Design review of a minibinder against a Weissella phosphoesterase

Target sequence, possibly one domain of the enzyme: MDYLIISDAHGDRQILVDVVDHYRGKVKAMFYNGDSELSRSDELFNDLMPVIGNMDTDPMFPDDRDYADDNFTLYQTHGHLVHTEVSLNQLREVASAKGVDVVTSGHTHVLGAEEIDGRLFINPGSIALPKGQYAYLGGTYAILTVEPTQFIVQFYTRDMQPVDGLRFTFKR

Starting binder, 83 residues: REKVNSKNGDYSDVIYLIKQRALERVKTGEREEVREVFLESFGEVVEEVEFKSEEDMEKAKEYILENIDDLVDNVLRLRRLRQ

Predicted starting complex, target first:
Amino acid sequence: MDYLIISDAHGDRQILVDVVDHYRGKVKAMFYNGDSELSRSDELFNDLMPVIGNMDTDPMFPDDRDYADDNFTLYQTHGHLVHTEVSLNQLREVASAKGVDVVTSGHTHVLGAEEIDGRLFINPGSIALPKGQYAYLGGTYAILTVEPTQFIVQFYTRDMQPVDGLRFTFKR
Amino acid sequence: REKVNSKNGDYSDVIYLIKQRALERVKTGEREEVREVFLESFGEVVEEVEFKSEEDMEKAKEYILENIDDLVDNVLRLRRLRQ
């Protein structure tokens, strides 16, 4: 089962429209990890499941989300409330207390997928303002594939093409 | 001079610049080396960026120093992930 993870659009509404239109009906859920700088009432959020980022001004965005379905459990936050710019330590503590399979964040604009303490941590990077060694890609998002025995994380560019060498498999 | 966003105690831009510079300079990846390189990069970046005020600069320095051990560990993690 596939899930969209996207973050940090910083006012680029059109890229969010394009990604939602492409994936509607193709993924089970669409996680938006904050800093849209849009209104919570925007129709995009009928498809995207948002959390508040540090640049968002609409207080109606939730601080975080607990998500579960028949396939897995996930904790969603932007990262600024748990200081991911400093380290993952506080986010790791929250995830441990909740007992989730997958943890998603944004905030740093640096894409990554890694297993920590038996949990999968995913940052899709920024779709608009990427940072880190993959900033040259011009913006990214991730597709999480959840299977009974494994997780697969594939990063994509803004033109919705998979990035060669950014496909990661984690045993459950 | 590079301008940074320090809105509402969010020092992520200046922290990113320090981590980026440290990652470029670290050679062995030993924790003591990373700490020294981070502190050097911190001192340089704080003088090179434009803060909204001197109070913002001092608050950023205090926040970074309060979290120095976690920041050093974060640079170590980021270095491993690049390899």

The site centred on target residues His83 to Asn89. From the binder's first helix, Ser12, Ile15 and Lys19 met target Glu85, while Asp13 and Tyr16 reached target Lys131. The third helix ran past target Val86 toward Glu114, and binder loop residue Asp10 hydrogen-bonded to target Asn54. All structures and binding effects were computed, not measured. Substitutions refer to the binder, and each trial was compared with the baseline, the best design up to then.

The first trial examined Asp70Glu/Leu71Tyr/Leu81Gln/Arg82Asn. The two leucines had packed on target Val86 and Glu114 respectively, while Asp70 and Arg82 only grazed the target. Predicted binding was greatly diminished, and no reliable pose emerged. Tyrosine may have been too bulky beside Val86, but no single substitution could be blamed.

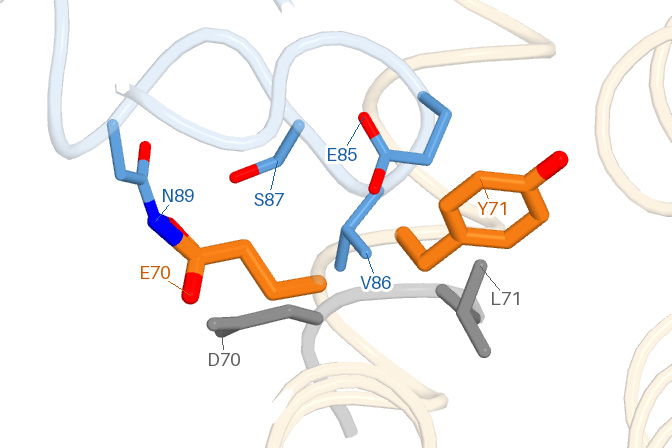
Leu71Tyr and Asp70Glu near target Glu85, Val86, Ser87 and Asn89, with old side chains gray, new ones orange and target residues blue. These views use one predicted model apiece and draw its polar contacts as dashes; the text counts only contacts that most of the models share.

Asp10Asn/Asn67Asp/Leu71Ile/Leu81Phe altered the hydrogen-bond partner of target Asn54, two residues against target Val86 and one against target Glu114. Predicted affinity was sharply reduced, and the binder could not be placed with confidence. A new charge beside the nonpolar Val86 was one possible cause.

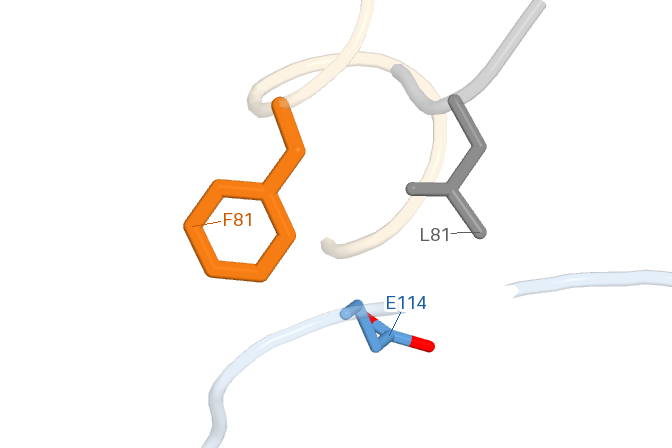
Leu81Phe near target Glu114, overlaid on the baseline pose.

In Tyr16Phe/Arg25Asn/Tyr63Phe/Leu76Ile, only the tyrosines had steady contacts. Tyr16 had packed on target Lys131 and hydrogen-bonded to the Gly132 backbone; Tyr63 had packed on target Val86 and hydrogen-bonded to His83 and Glu85. The set strengthened predicted binding and became the baseline. Phe16 lay against target Val110, Lys131 and Gly132, and Phe63 against target His83 and Val86. Binder Lys19 gained a bond to the Val86 backbone and Arg77 reached target Ile116, though Asn74 stopped packing on Val86. Nonpolar packing may have outweighed the lost hydroxyl bonds, but no substitution was tested separately.

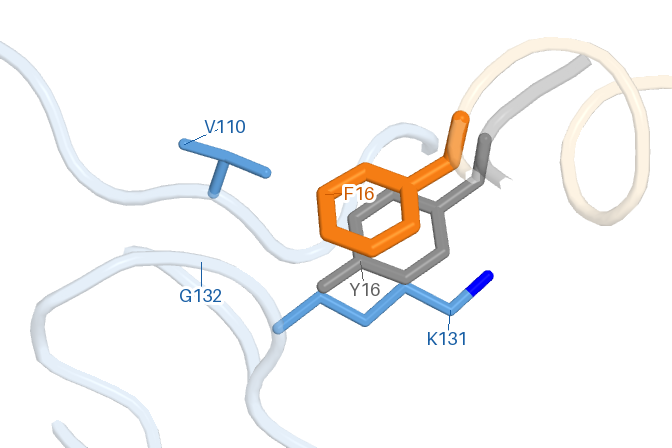
Tyr16Phe beside target Val110, Lys131 and Gly132.

Asn5His changed a loop residue that had brushed target Met55. The variant was expected to bind less tightly than the baseline. His5 had no steady contact, and the loss of so faint a touch hardly explained the result.

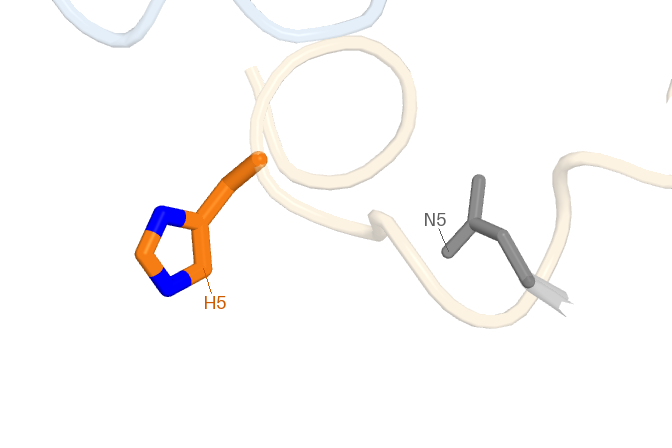
Asn5His, with the old binder overlaid on the new pose and no target residue close enough to draw.

Lys19Ser shortened a side chain that had hydrogen-bonded to the backbone of target Glu85 and Val86. It improved predicted binding and was carried forward. Ser19 made no lasting contact, but binder Asn74, Arg77 and Leu81 settled onto target Val86, Leu88 and Glu114 respectively, with Arg77 leaving Ile116. Better seating of the third helix may have more than repaid the lost bonds.

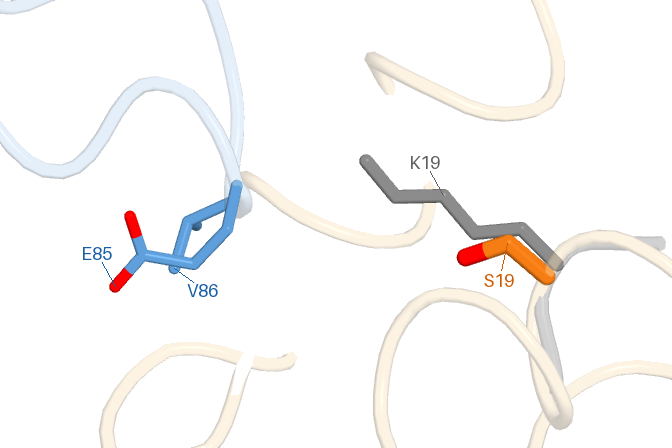
Lys19Ser near target Glu85 and Val86.

Arg77Leu replaced a third-helix residue that had packed on target Leu88 and Glu114 and formed a salt bridge with the latter. Computed affinity declined steeply. Leu77 only skimmed target Leu88 and Arg92, and binder Phe63 lost contact with target His83. Leucine apparently lacked both the reach and the charge for this spot.

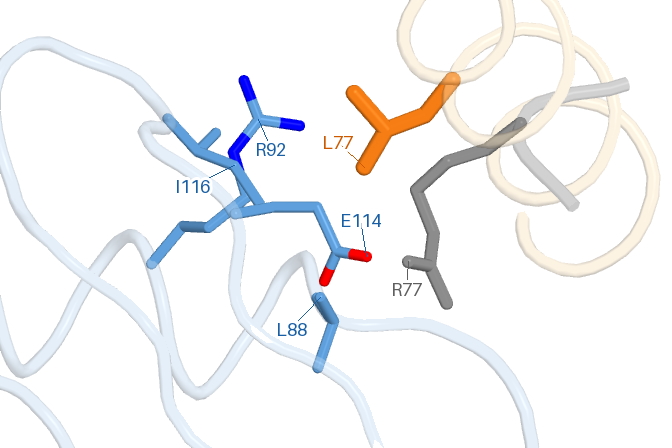
Arg77Leu among target Leu88, Arg92, Glu114 and Ile116.

The next trial examined Ser19Lys/Asn67Thr/Leu71Ile/Asn74Asp. Ser19 had lacked a steady partner; the other three had rested on target Val86, Asn74 also on Ser87. Predicted binding was enhanced, and this became the baseline. Lys19 recovered its backbone bonds, Thr67, Ile71 and Asp74 kept their predecessors' contacts, and binder Asp73 gained a hydrogen bond to target Asn89. The branched threonine and isoleucine may have fitted Val86 more snugly. Since serine had earlier outperformed lysine, the gain plausibly came from the third helix, unless the preference at 19 depended on context.

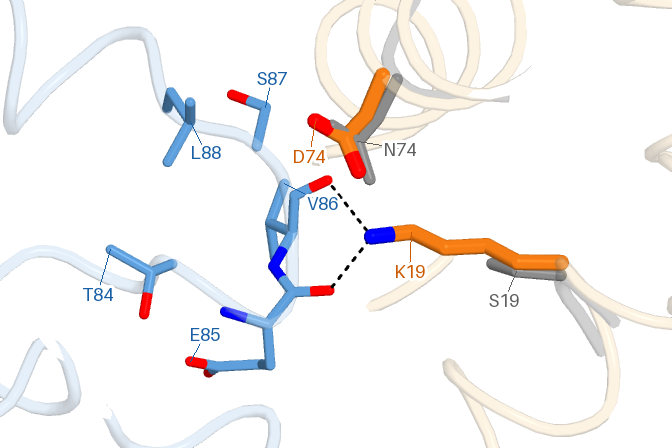
Asn74Asp and Ser19Lys along target Thr84 to Leu88.

Asp13Glu lengthened the salt-bridge partner of target Lys131. Predicted affinity was essentially unchanged, and the baseline stood. Glu13 kept the bridge, suggesting that either acid could reach the flexible lysine. New contacts from binder Arg1 to target Ile52 and Asp63 brought no evident benefit.

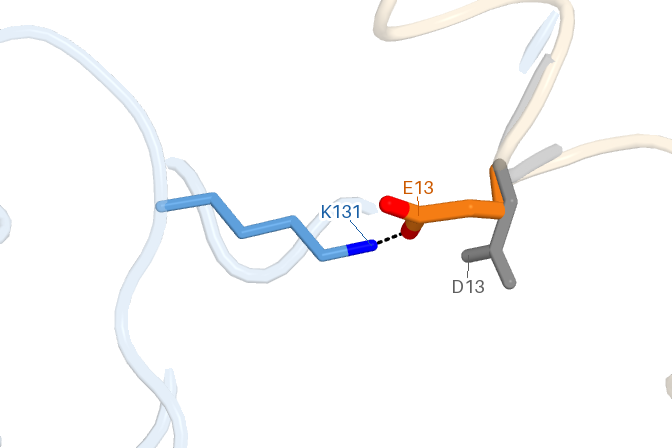
Asp13Glu beside target Lys131.

Lys7Pro/Phe16Leu/Lys19Ala/Ile71Leu changed a free loop residue, the ring on target Val110, Lys131 and Gly132, the lysine bonded to the target backbone, and a contact with target Val86. The set severely weakened predicted binding and left the pose uncertain. Earlier baselines had managed with Leu71 and without Lys19, so suspicion fell on the lost ring or the rigid proline.

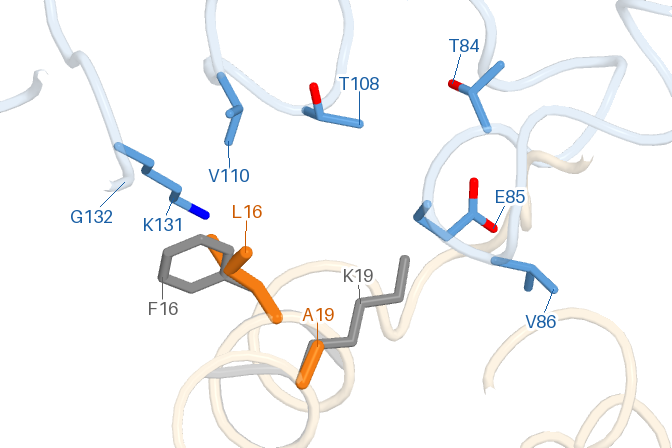
Phe16Leu and Lys19Ala near target Glu85, Val86, Val110 and Lys131, overlaid on the baseline pose.

Asn8Leu/Phe16Gln/Lys19Gln/Asp70Asn altered the same ring and lysine, along with Asn8, which had no steady contact, and Asp70, by then hydrogen-bonded to target Asn89. The variant was expected to bind far less tightly, and no dependable complex was found. Polar glutamine was probably a poor partner for target Val110, though the other substitutions may have contributed.

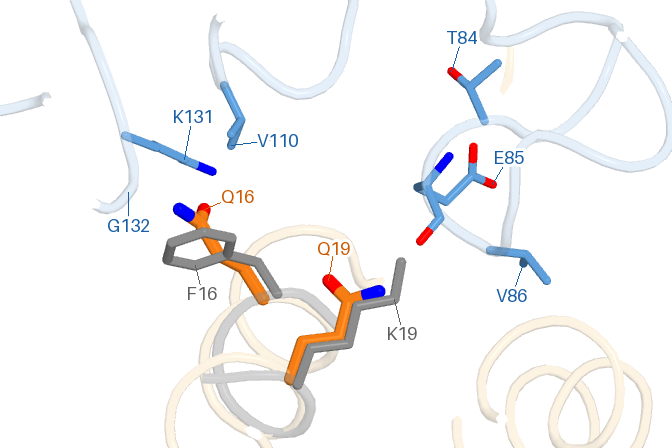
Phe16Gln and Lys19Gln near target Glu85, Val86, Val110 and Lys131, overlaid on the baseline pose.

Glu24Gly removed a first-helix side chain with no regular target partner. It had no appreciable effect on predicted binding and was not kept. Gly24 also stayed clear of the target, and glycine's usual cost to a helix did not show.

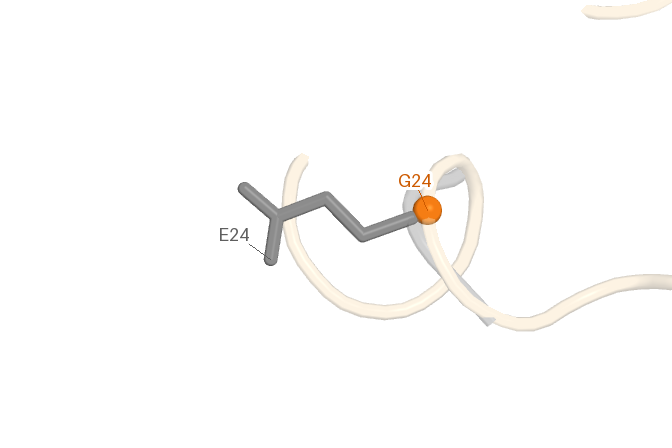
Glu24Gly, with no target residue close enough to draw.

Arg77Phe put a ring in place of the arginine that met target Leu88 and Glu114. Computed affinity declined. Phe77 packed on target Ile116 instead, and binder Asn8 gained a hydrogen bond to the backbone of target Asn54. These apparently failed to replace the salt bridge and packing that leucine had also forfeited.

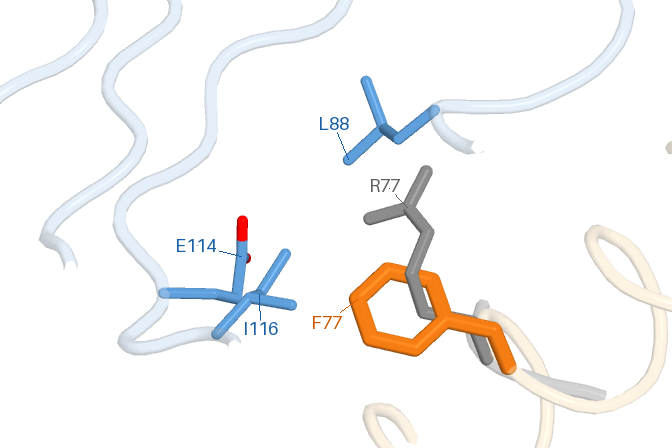
Arg77Phe among target Leu88, Glu114 and Ile116.

Another trial examined Phe16Val/Phe63Ala/Asp73Val/Leu81Met. The rings had covered the target's Val110 and His83 patches, Asp73 had bonded to target Asn89, and Leu81 had touched target Glu114. Predicted binding was heavily diminished, without a credible pose. Shrinking both rings probably removed much of the buried surface, although their effect was not isolated.

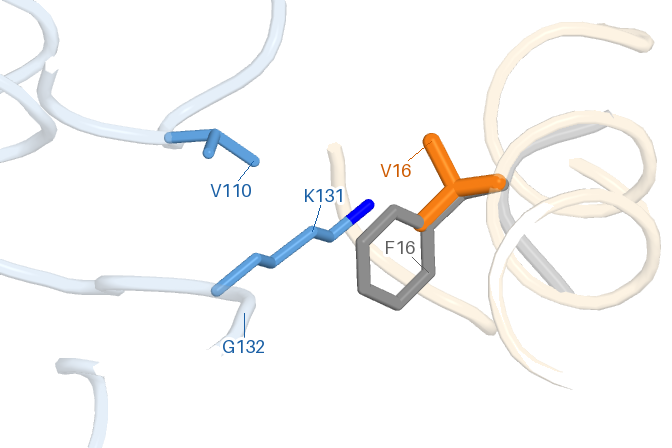
Phe16Val near target Val110, Lys131 and Gly132, overlaid on the baseline pose.

Val37Thr added a hydroxyl in the second helix, where valine had made no steady target contact. Predicted affinity stayed about the same, so valine remained. Threonine, similar in shape, was likewise outside the interface.

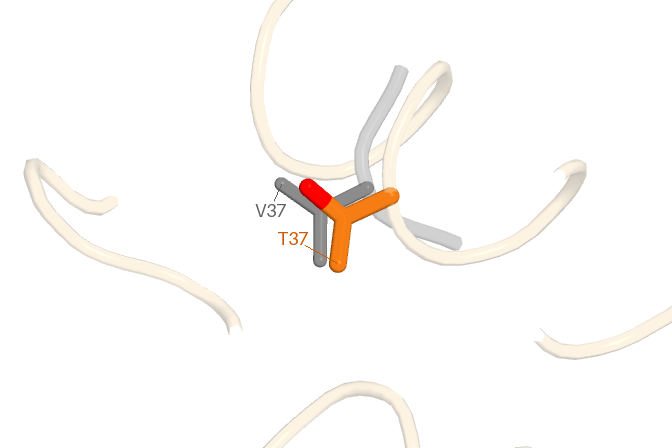
Val37Thr, with no target residue within drawing range.

Asn5Arg/Phe16His/Phe63Met/Asp70Ser replaced the light touch on target Met55, both interface phenylalanines and a hydrogen-bond partner of target Asn89. It weakened predicted binding drastically, leaving no trustworthy placement. The smaller, more polar histidine and the flexible methionine may have packed less well, but the loop was also suspect, since a change at position 5 had already hurt on its own.

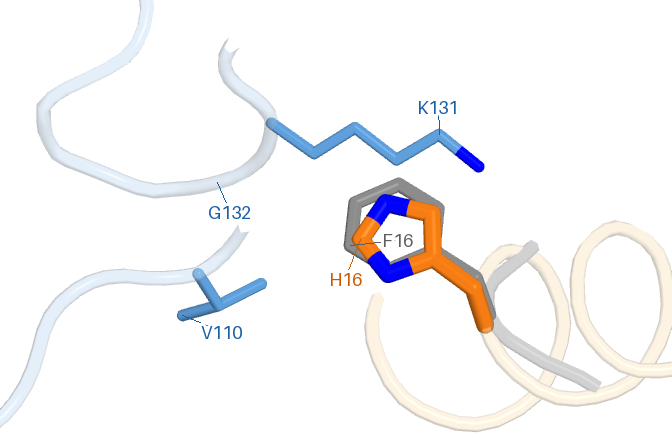
Phe16His near target Val110, Lys131 and Gly132, overlaid on the baseline pose.

Phe16Leu/Phe63Leu/Asp70Gly/Leu81Tyr again changed the rings on target Val110 and His83, plus the contacts with target Asn89 and Glu114. The variant was expected to bind much less tightly, and its position on the target was unresolved. Greasy side chains alone may not have replaced the flat rings, though glycine in the helix and extra bulk at 81 were also possible causes.

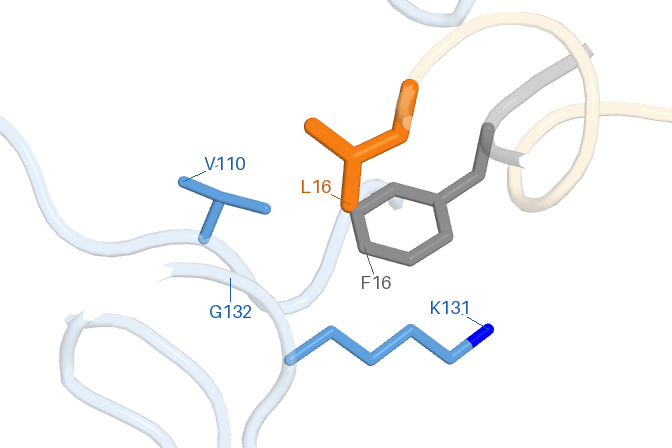
Phe16Leu near target Val110, Lys131 and Gly132.

Phe63Arg changed only the ring that lay on target His83 and Val86. It impaired predicted binding. Arg63 hydrogen-bonded to His83 but no longer packed on either residue, suggesting that nonpolar cover was worth more here than a polar bond.

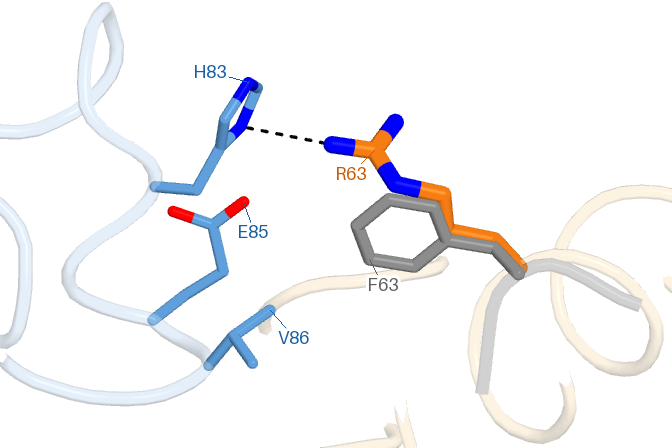
Phe63Arg beside target His83, Glu85 and Val86.

Glu2Gln neutralised a residue near the binder's N-terminus that had no stable target contact. Computed affinity held steady, and the substitution was not adopted. Gln2 found no partner either, so this charge seemed unimportant.

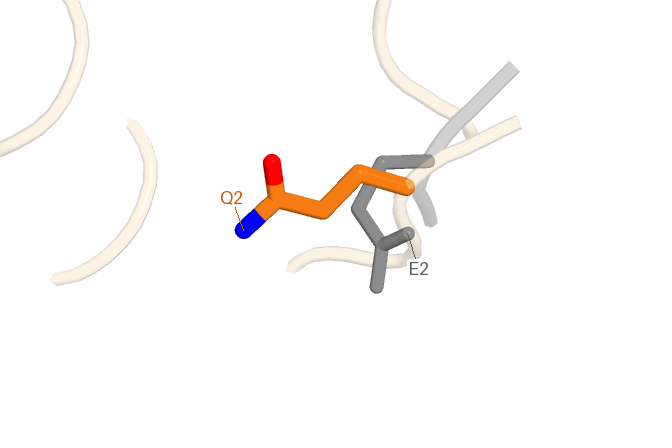
Glu2Gln, with no target residue near enough to show.

The best design was therefore the starting binder with Tyr16Phe/Arg25Asn/Tyr63Phe/Asn67Thr/Leu71Ile/Asn74Asp/Leu76Ile, position 19 having returned to lysine. It was predicted to bind far better than the start, with a confidently modelled interface.

Final sequence: REKVNSKNGDYSDVIFLIKQRALENVKTGEREEVREVFLESFGEVVEEVEFKSEEDMEKAKEFILETIDDIVDDVIRLRRLRQ

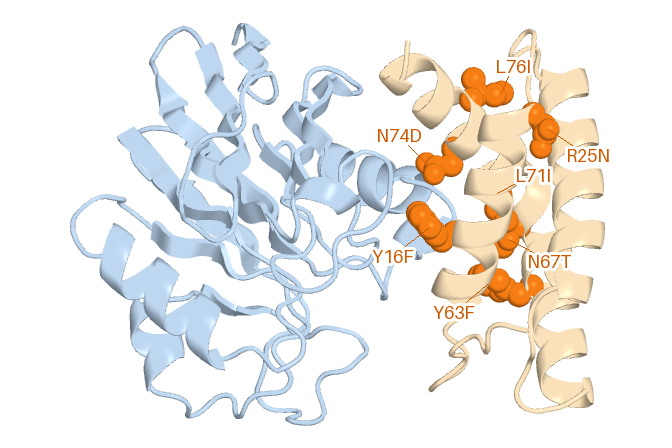
The final complex, with the target pale blue, the binder pale orange and side chains that differ from the start as orange spheres.

The predictions favored a binder that surrounded target Val86, here with Phe63, Thr67, Ile71 and Asp74, and placed a second phenylalanine, Phe16, against target Val110, Lys131 and Gly132. Single substitutions most clearly supported a long, positive side chain at binder position 77, facing target Glu114 and Leu88, and a nonpolar ring over arginine at 63. The case for a ring at 16 was consistent but rested on combined changes. Around this core, the favored design kept an acid at 13 for target Lys131, Asp10 for target Asn54, Asp70 and Asp73 for target Asn89, and Leu81 against target Glu114. The backbone bonds of binder Lys19 appeared dispensable, and the changes tried at binder positions 2, 24 and 37 made little difference. The predictions argued against hydrophobic replacements for Arg77, histidine at 5, and combinations that stripped the aromatic packing from 16 or 63.